# Designing an antibody Fv against a WYL domain-containing protein from Phenylobacterium

Target sequence: MDIERLSPLSRDLLRQALPDGRLVNVLYRGGSRVETGFERERRCFALGERGWLSFAGWEGAPADGEECLSKWELTRAAQVLLAEGLAQA

Starting Fv, with heavy (HC) and light (LC) chains each numbered sequentially: VH: EVQLQQPGPVLVKPGASVRMSCKASGYTSTKYVINWVKQSHGKSLEWIGIISQSKPTQKYNQKFKGKATLTVDTSSSTAYMELNSLTSEDSAVYYCTRDERMYPAPFLLNYWGQGTSVTVSS VL: DVVLTQTPLSLPVNIGDQASISCKSTKSLEDPDGFDFLDWYLQKPGQSPQLLIYLASFRASGVPDRFSGSGSGTDFTLKISRVEAEDLGVYYCFQDEEDATFGSGTKLEIK

In silico complex, binder last:
Amino acid sequence: MDIERLSPLSRDLLRQALPDGRLVNVLYRGGSRVETGFERERRCFALGERGWLSFAGWEGAPADGEECLSKWELTRAAQVLLAEGLAQA
Amino acid sequence: EVQLQQPGPVLVKPGASVRMSCKASGYTSTKYVINWVKQSHGKSLEWIGIISQSKPTQKYNQKFKGKATLTVDTSSSTAYMELNSLTSEDSAVYYCTRDERMYPAPFLLNYWGQGTSVTVSS
Amino acid sequence: DVVLTQTPLSLPVNIGDQASISCKSTKSLEDPDGFDFLDWYLQKPGQSPQLLIYLASFRASGVPDRFSGSGSGTDFTLKISRVEAEDLGVYYCFQDEEDATFGSGTKLEIK
């Protein structure tokens, strides 16, 4: 895992998780597909396969009156590398 | 385990319409979306479109707009596809498929129905 | 539309041979982080397709390690280190960048 090989968007995404180690993507709102949420979900999924994030479950349903959310957590390795990068910057 | 059940083969005449079902067995599938895929004999797979099981929010491949209509019946956990104005070019196997996980992840089509064979002949 | 072109269209093999299948895309499938959103499916005779490989190189659950995916950008390869009878069928690459599309297919069959 190498933070310098990540795009600015992915580094910013991982930094958003730093305060509590968590990320949330809104996939559906009121049963409607939220395209920006799916774009983030694809990125989280790929980062997960590369060891930066782990899937932490989801809430709700793609139904009227609900939001469907996916939840992700920084891996321990990612937390250490991000903390080291911040300390050096 | 959730399974996707599709009806068996159908024979229809040119110019007719056909409506086929895709039923998720065992319980309400409110956390899944359904993709539809066409496979002509001896040809590649073609993505038709996607619909949410809990609300009829659908997206179509531009090629199939006007040909295919996707709907859902949330009370029965059943998705439907209707093909209109049938021609011999519509003769194919039609699959419904969904993601393996219990949440809508990027297009990992891990569960497939057995397919409905549609034959259009005079 | 993104077009996926596979070669060869037919690949005759003996059991135990190594097999290699190419998929070429008209548009790069690499995201800004270098992740490649290209999947591989196998359709065995008389069956529905099944997922083999995702993100160009990751094996789906239950897929034997004789299957490997590689490549990036527009050029991707699926390899089978030793073909078994259960591996016969048609292989498709797949992308969902815009509208989802499948490759032209490669039939793996016995000589």

All structures and outcomes described here were computed rather than measured.

## LC Pro32Asp + LC Tyr54His

With LC Pro32Asp + LC Tyr54His, predicted binding was essentially unchanged, and the starting Fv remained the working design. In CDR-L1, Asp32 gained a hydrogen bond to target Ser7 and a salt bridge to Arg43, but neighbouring LC Asp31 lost its own bridge to that arginine, suggesting an even trade. In the framework, His54 reproduced the tyrosine's contacts with target Phe45 and Glu49.

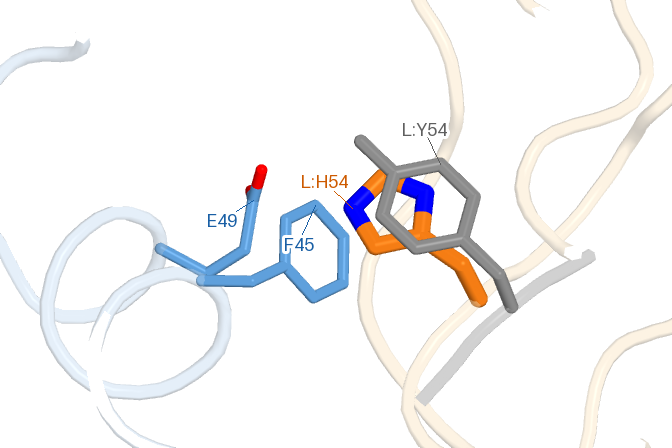
LC Tyr54His beside target Phe45 and Glu49, with the old side chain gray, the new one orange and target residues blue. The close-ups each come from a single predicted structure, whose polar contacts are dashed; a bond that most other predictions lack is treated as absent in the text.

## HC Pro104Ala + HC Pro106Ile

The modelled interaction grew stronger with HC Pro104Ala + HC Pro106Ile in CDR-H3, and both edits were kept. Ala104 gave up most of the proline's packing on target Leu27, Tyr28, Phe38 and Trp58. However, Ile106 reached target Arg42 and Phe45, where the proline had made no steady contact, and HC Ala105 settled against Phe38 and Glu41, its backbone hydrogen-bonding to Arg42. Removing two rigid prolines may have let the loop fit this helix better.

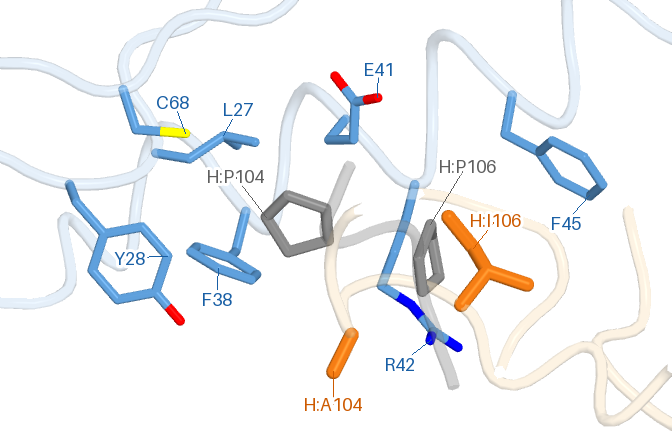
HC Pro104Ala + HC Pro106Ile among target Tyr28, Phe38, Arg42 and Phe45.

## HC Ala105Ile + LC Asp96Tyr

HC Ala105Ile + LC Asp96Tyr reduced predicted binding. Ile105 still packed on target Phe38 but lost the contact with Glu41 and the backbone hydrogen bond to Arg42. In CDR-L3, Tyr96 only grazed that arginine, with which the aspartate had formed a salt bridge. Losing both polar partners of Arg42 was a plausible cause.

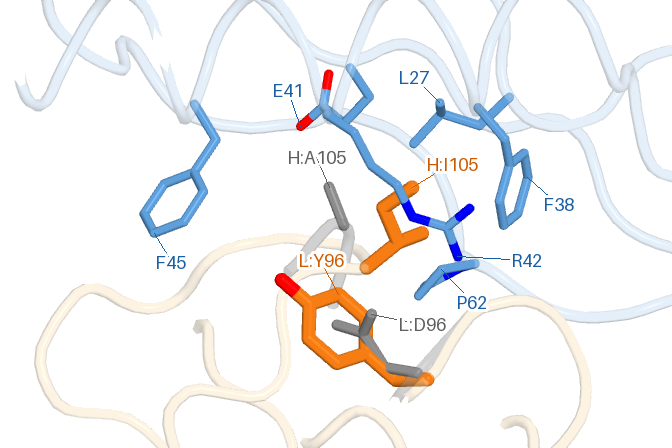
HC Ala105Ile + LC Asp96Tyr near target Phe38, Glu41 and Arg42, with the old binder laid onto the new pose.

## HC Thr57Asp + LC Asp33Ile

HC Thr57Asp + LC Asp33Ile improved predicted binding, and this candidate became the working design. LC Asp33 had hydrogen-bonded to target Ser7 and Ser10 and paired with Arg43. Ile33 held both serines through its backbone and packed on Ser10, Arg43 and Leu47, while LC Asp31 resumed the salt bridge. Nonpolar packing thus appeared to be added at little polar cost. In CDR-H2, Asp57 merely brushed target Tyr28 and Arg33.

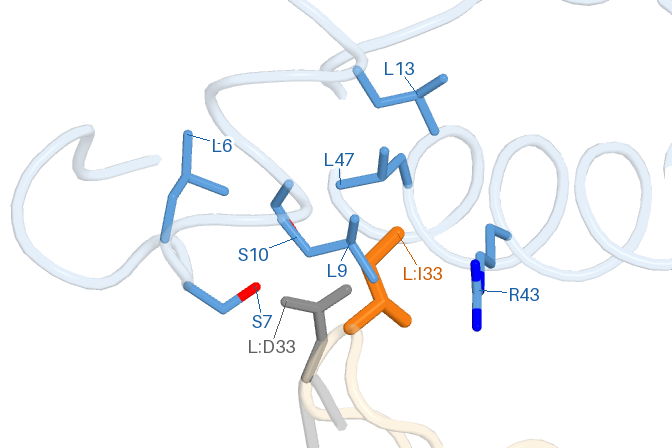
LC Asp33Ile among target Ser7, Ser10, Arg43 and Leu47.

## LC Phe37Pro + LC Phe58Leu

After LC Phe37Pro + LC Phe58Leu, predicted binding fell sharply and the Fv could not be placed reliably. Phe37 had rested on target Arg42, and Phe58, in CDR-L2, on Glu49 and Arg50. Flat rings suit the long stems of such charged residues, so losing either could have mattered.

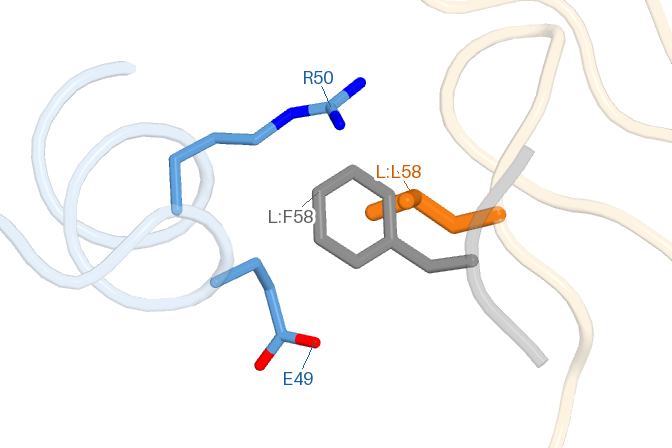
LC Phe58Leu beside target Glu49 and Arg50.

## LC Asp31Trp + LC Phe35Val

LC Asp31Trp + LC Phe35Val made the modelled interaction much weaker, leaving no trustworthy pose. Tryptophan could not replace the aspartate's salt bridge to target Arg43, and valine was probably too short to span Ala46, Leu47 and Arg50 as the phenylalanine had.

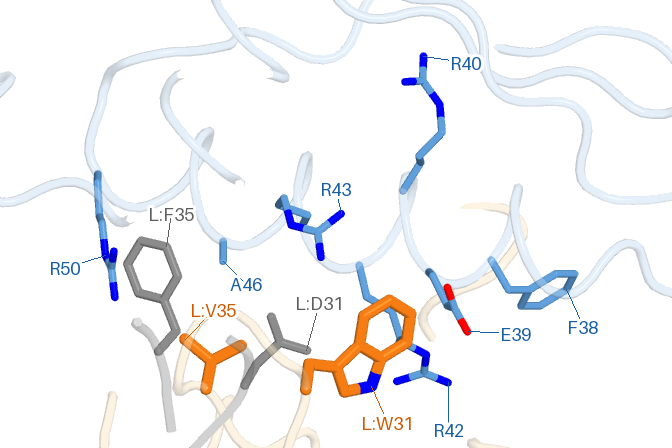
LC Phe35Val + LC Asp31Trp near target Arg43, Ala46 and Arg50.

## HC Tyr103Trp + LC Tyr54Leu

Predicted binding was greatly reduced by HC Tyr103Trp + LC Tyr54Leu, and the complex became uncertain. Tyr103 had nestled among target Leu27, Tyr28, Trp58, Pro62 and Cys68, where a larger ring may not have fitted. Leu54 lacked the aromatic ring and the hydrogen bond to target Glu49 that both tyrosine and histidine had supplied.

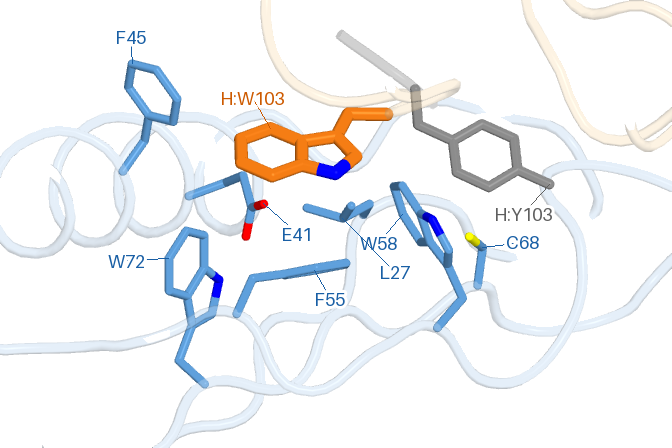
HC Tyr103Trp among target Leu27, Trp58 and Cys68.

## HC Ala104Ser + LC Phe58Arg

HC Ala104Ser + LC Phe58Arg weakened the modelled interaction severely, and no dependable pose emerged. Ala104 had scarcely met target Phe38, so its contacts explained little. Arg58 replaced a ring lying on target Glu49 and Arg50, and the latter may have repelled it.

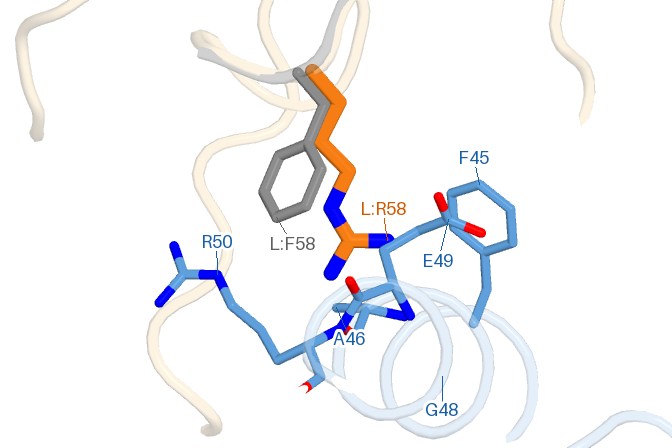
LC Phe58Arg near target Glu49 and Arg50, with the variant laid onto the earlier design's pose.

## LC Phe35Met + LC Leu55Gln

With LC Phe35Met + LC Leu55Gln, predicted binding dropped steeply. Met35 retained the phenylalanine's partners, while Gln55 traded packing on target Glu49 for a hydrogen bond to Arg50. Farther away, HC Tyr103 lost target Leu27 and Tyr28, and HC Ala105 its bond to Arg42, hinting that the whole Fv had shifted.

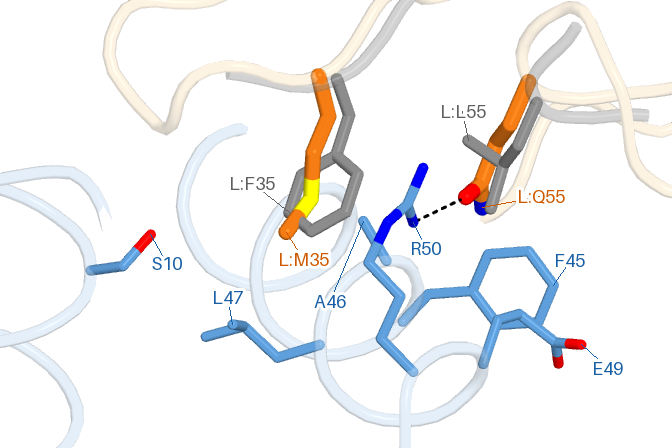
LC Phe35Met + LC Leu55Gln against target Phe45, Ala46, Leu47, Glu49 and Arg50.

## LC Pro32Asn + LC Phe35Met

The modelled interaction was far weaker with LC Pro32Asn + LC Phe35Met. Asn32 improved on the proline's faint contacts, packing on target Leu9 and hydrogen-bonding to Arg43. Yet Met35 lost target Leu47, and HC Arg101 its salt bridge to Glu41. Met35 had now appeared in two large declines, suggesting that a flexible chain substituted poorly for the ring.

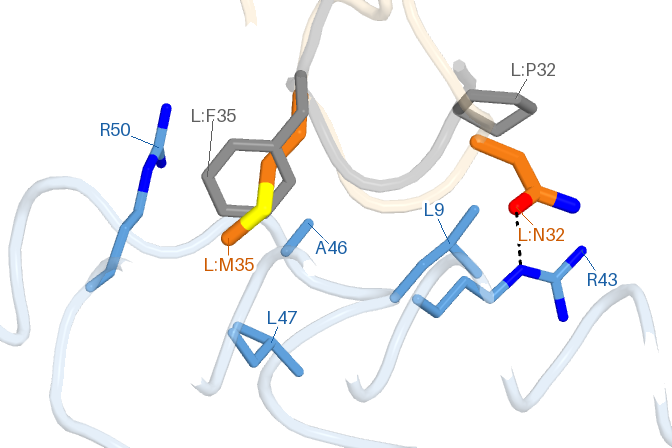
LC Phe35Met + LC Pro32Asn near target Leu9, Arg43, Leu47 and Arg50.

## LC Pro32Thr + LC Phe37Met

LC Pro32Thr + LC Phe37Met caused a large loss of predicted binding, with the pose left in doubt. Pro32 had touched the target only lightly, and an earlier candidate had tolerated aspartate there. Removing the Phe37 ring from target Arg42 was therefore the likelier cause.

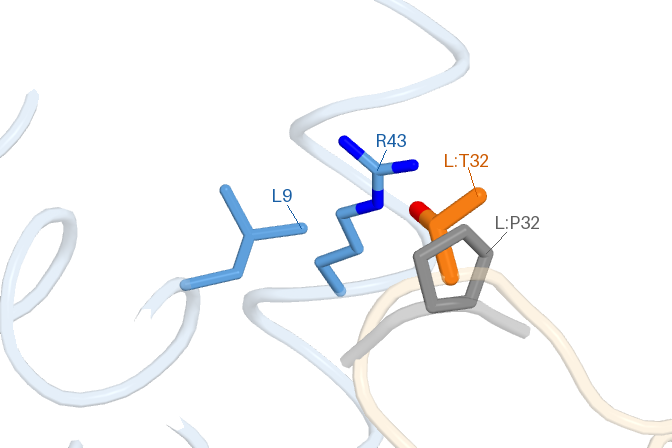
LC Pro32Thr near target Leu9 and Arg43, with the variant laid onto the earlier design's pose.

## HC Asp57Ser + LC Phe37Tyr

Predicted binding was reduced by HC Asp57Ser + LC Phe37Tyr. Tyr37 stayed on target Arg42 and added a hydrogen bond to its backbone, but Ser57 made no steady contact and HC Tyr103 lost target Tyr28. These modest changes did not clearly explain the decline, though the charge removed near target Arg33 may have contributed.

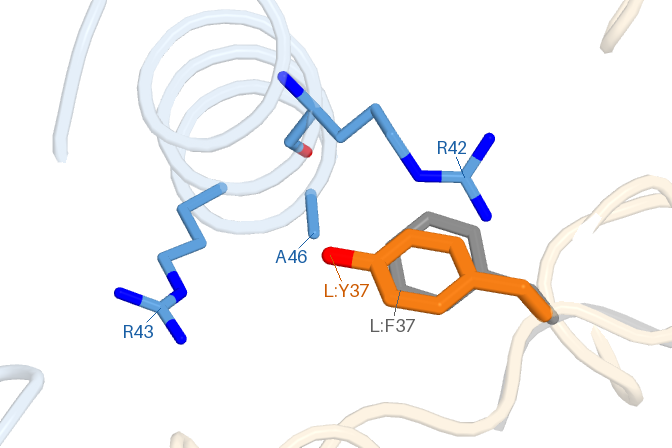
LC Phe37Tyr beside target Arg42, Arg43 and Ala46.

## HC Ser52Phe + LC Asp96Thr

HC Ser52Phe + LC Asp96Thr strengthened the modelled interaction, and both edits entered the working design. In CDR-H2, Ser52 had only skimmed target Tyr28, whereas Phe52 packed on Arg33 and Phe38, and HC Asp57 now formed a salt bridge with Arg33. Thr96 replaced the salt bridge to target Arg42 with side-chain and backbone hydrogen bonds, although HC Ala105 lost its bond to that residue. Since tyrosine had scarcely engaged it, position 96 appeared to suit a small polar group, charged or not.

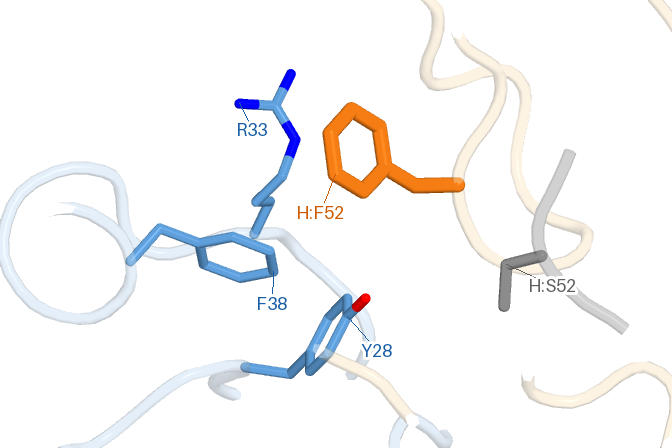
HC Ser52Phe among target Tyr28, Arg33 and Phe38.

## HC Lys55Tyr + LC Phe37Tyr

The modelled interaction weakened with HC Lys55Tyr + LC Phe37Tyr. In CDR-H2, Tyr55 exchanged the lysine's contact with target Gly31 and salt bridge to Asp64 for packing on Tyr28 and Pro62. HC Met102 and HC Tyr103 both left target Trp58, which may have outweighed that gain. Tyr37 packed on target Arg42 as phenylalanine had.

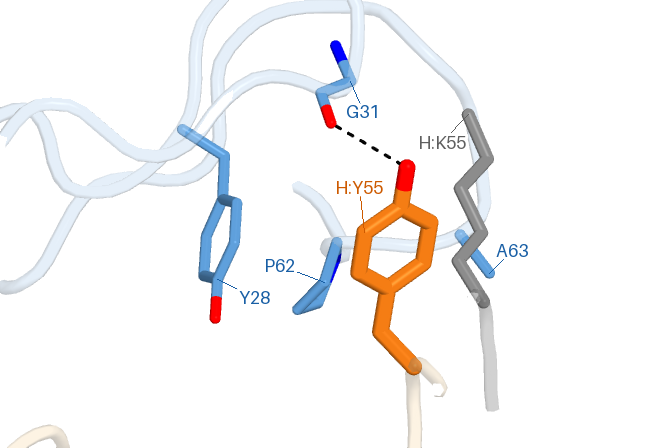
HC Lys55Tyr near target Tyr28, Gly31 and Pro62, with the old binder laid onto the new pose.

## HC Gln53Ile + LC Gly34His

HC Gln53Ile + LC Gly34His markedly reduced predicted binding. Ile53 lost the glutamine's slight contact with target Tyr28. His34 packed on target Ser7, but adjacent LC Ile33 lost its hydrogen bond to Ser7 and its packing on Leu47. Glycine may have allowed a CDR-L1 conformation that a side chain disturbed.

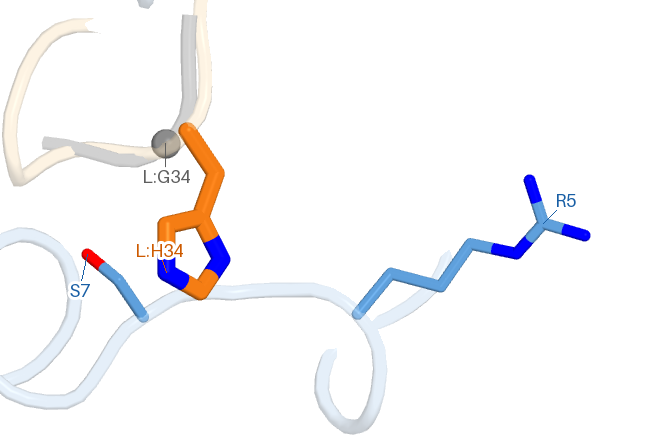
LC Gly34His beside target Arg5 and Ser7.

## LC Asp31Trp + LC Gly34Leu

With LC Asp31Trp + LC Gly34Leu, the modelled interaction became much weaker. Trp31 gave up the salt bridge to target Arg43 and found no steady partner. Leu34 reached target Arg5 and Leu6, yet LC Ile33 lost the same contacts as with histidine, supporting a structural role for the glycine.

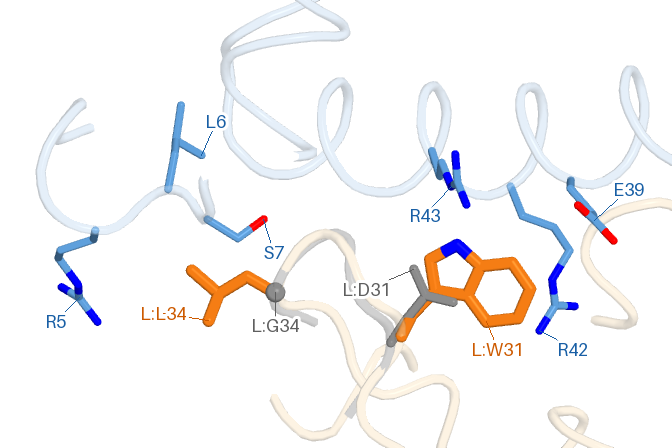
LC Gly34Leu + LC Asp31Trp near target Arg5, Leu6, Ser7 and Arg43.

## HC Phe52Ile + HC Arg101Val

Predicted binding declined with HC Phe52Ile + HC Arg101Val. Ile52 packed on target Tyr28 instead of Arg33 and Phe38. In CDR-H3, Arg101 had paired with target Glu41 while lying against Phe55, Trp58 and Trp72. Valine, short and uncharged, did neither, which probably contributed.

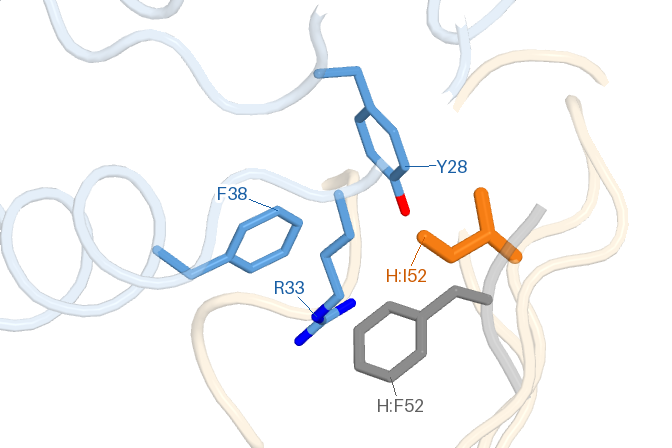
HC Phe52Ile among target Tyr28, Arg33 and Phe38.

## HC Leu108Phe + LC Ile33Asp

HC Leu108Phe + LC Ile33Asp weakened the modelled interaction. Phe108, in CDR-H3, packed on target Phe45 as leucine had. Asp33 recovered its salt bridge to target Arg43 but gave up packing on Leu9, Ser10, Arg43 and Leu47, and LC Pro32 lost a backbone bond to Ser7. This mirrored the earlier gain with isoleucine, although neither edit was tested alone.

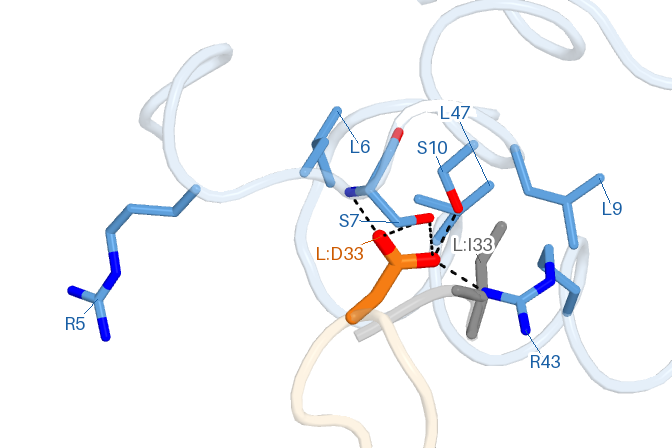
LC Ile33Asp among target Ser7, Leu9, Ser10, Arg43 and Leu47.

## The final design and the target's preferences

The best design carried HC Ser52Phe + HC Thr57Asp + HC Pro104Ala + HC Pro106Ile and LC Asp33Ile + LC Asp96Thr. Its interface was modelled confidently, and its predicted binding was greatly improved over the start.

Final sequence: VH: EVQLQQPGPVLVKPGASVRMSCKASGYTSTKYVINWVKQSHGKSLEWIGIIFQSKPDQKYNQKFKGKATLTVDTSSSTAYMELNSLTSEDSAVYYCTRDERMYAAIFLLNYWGQGTSVTVSS VL: DVVLTQTPLSLPVNIGDQASISCKSTKSLEDPIGFDFLDWYLQKPGQSPQLLIYLASFRASGVPDRFSGSGSGTDFTLKISRVEAEDLGVYYCFQTEEDATFGSGTKLEIK

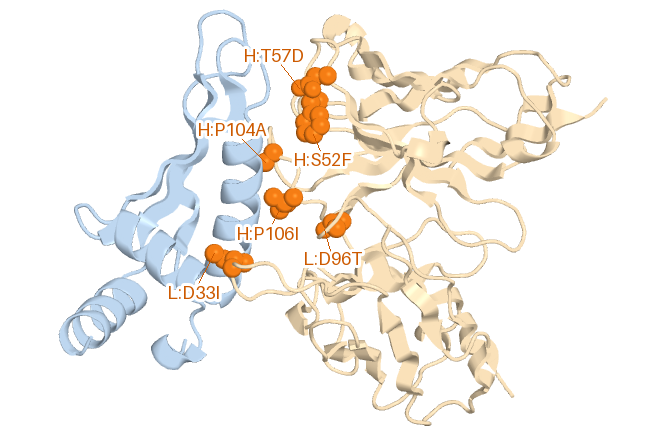
The final complex, with the target pale blue, the binder pale orange and side chains that differ from the start as orange spheres.

Because edits came in pairs, preferences at single positions remained inferences. The predictions favored covering the target helix from Phe38 to Arg50 with aromatic rings at HC 52 and LC 35, 37, 54 and 58, and aliphatic side chains at HC 106 and LC 33 and 55. HC Met102 and HC Tyr103 covered target Trp58 on a neighbouring strand. The favored polar pairings were HC Arg101 with target Glu41, HC Asp57 with Arg33, HC Lys55 with Asp64, LC Asp31 with Arg43, and a small hydrogen-bonding residue at LC 96 with Arg42.

The predictions argued against removing the LC rings, adding a hydroxyl at LC 37, replacing LC Gly34, or putting bulky aromatics at LC 31 and 96. New hydrogen bonds and salt bridges tended not to help when established packing was lost with them.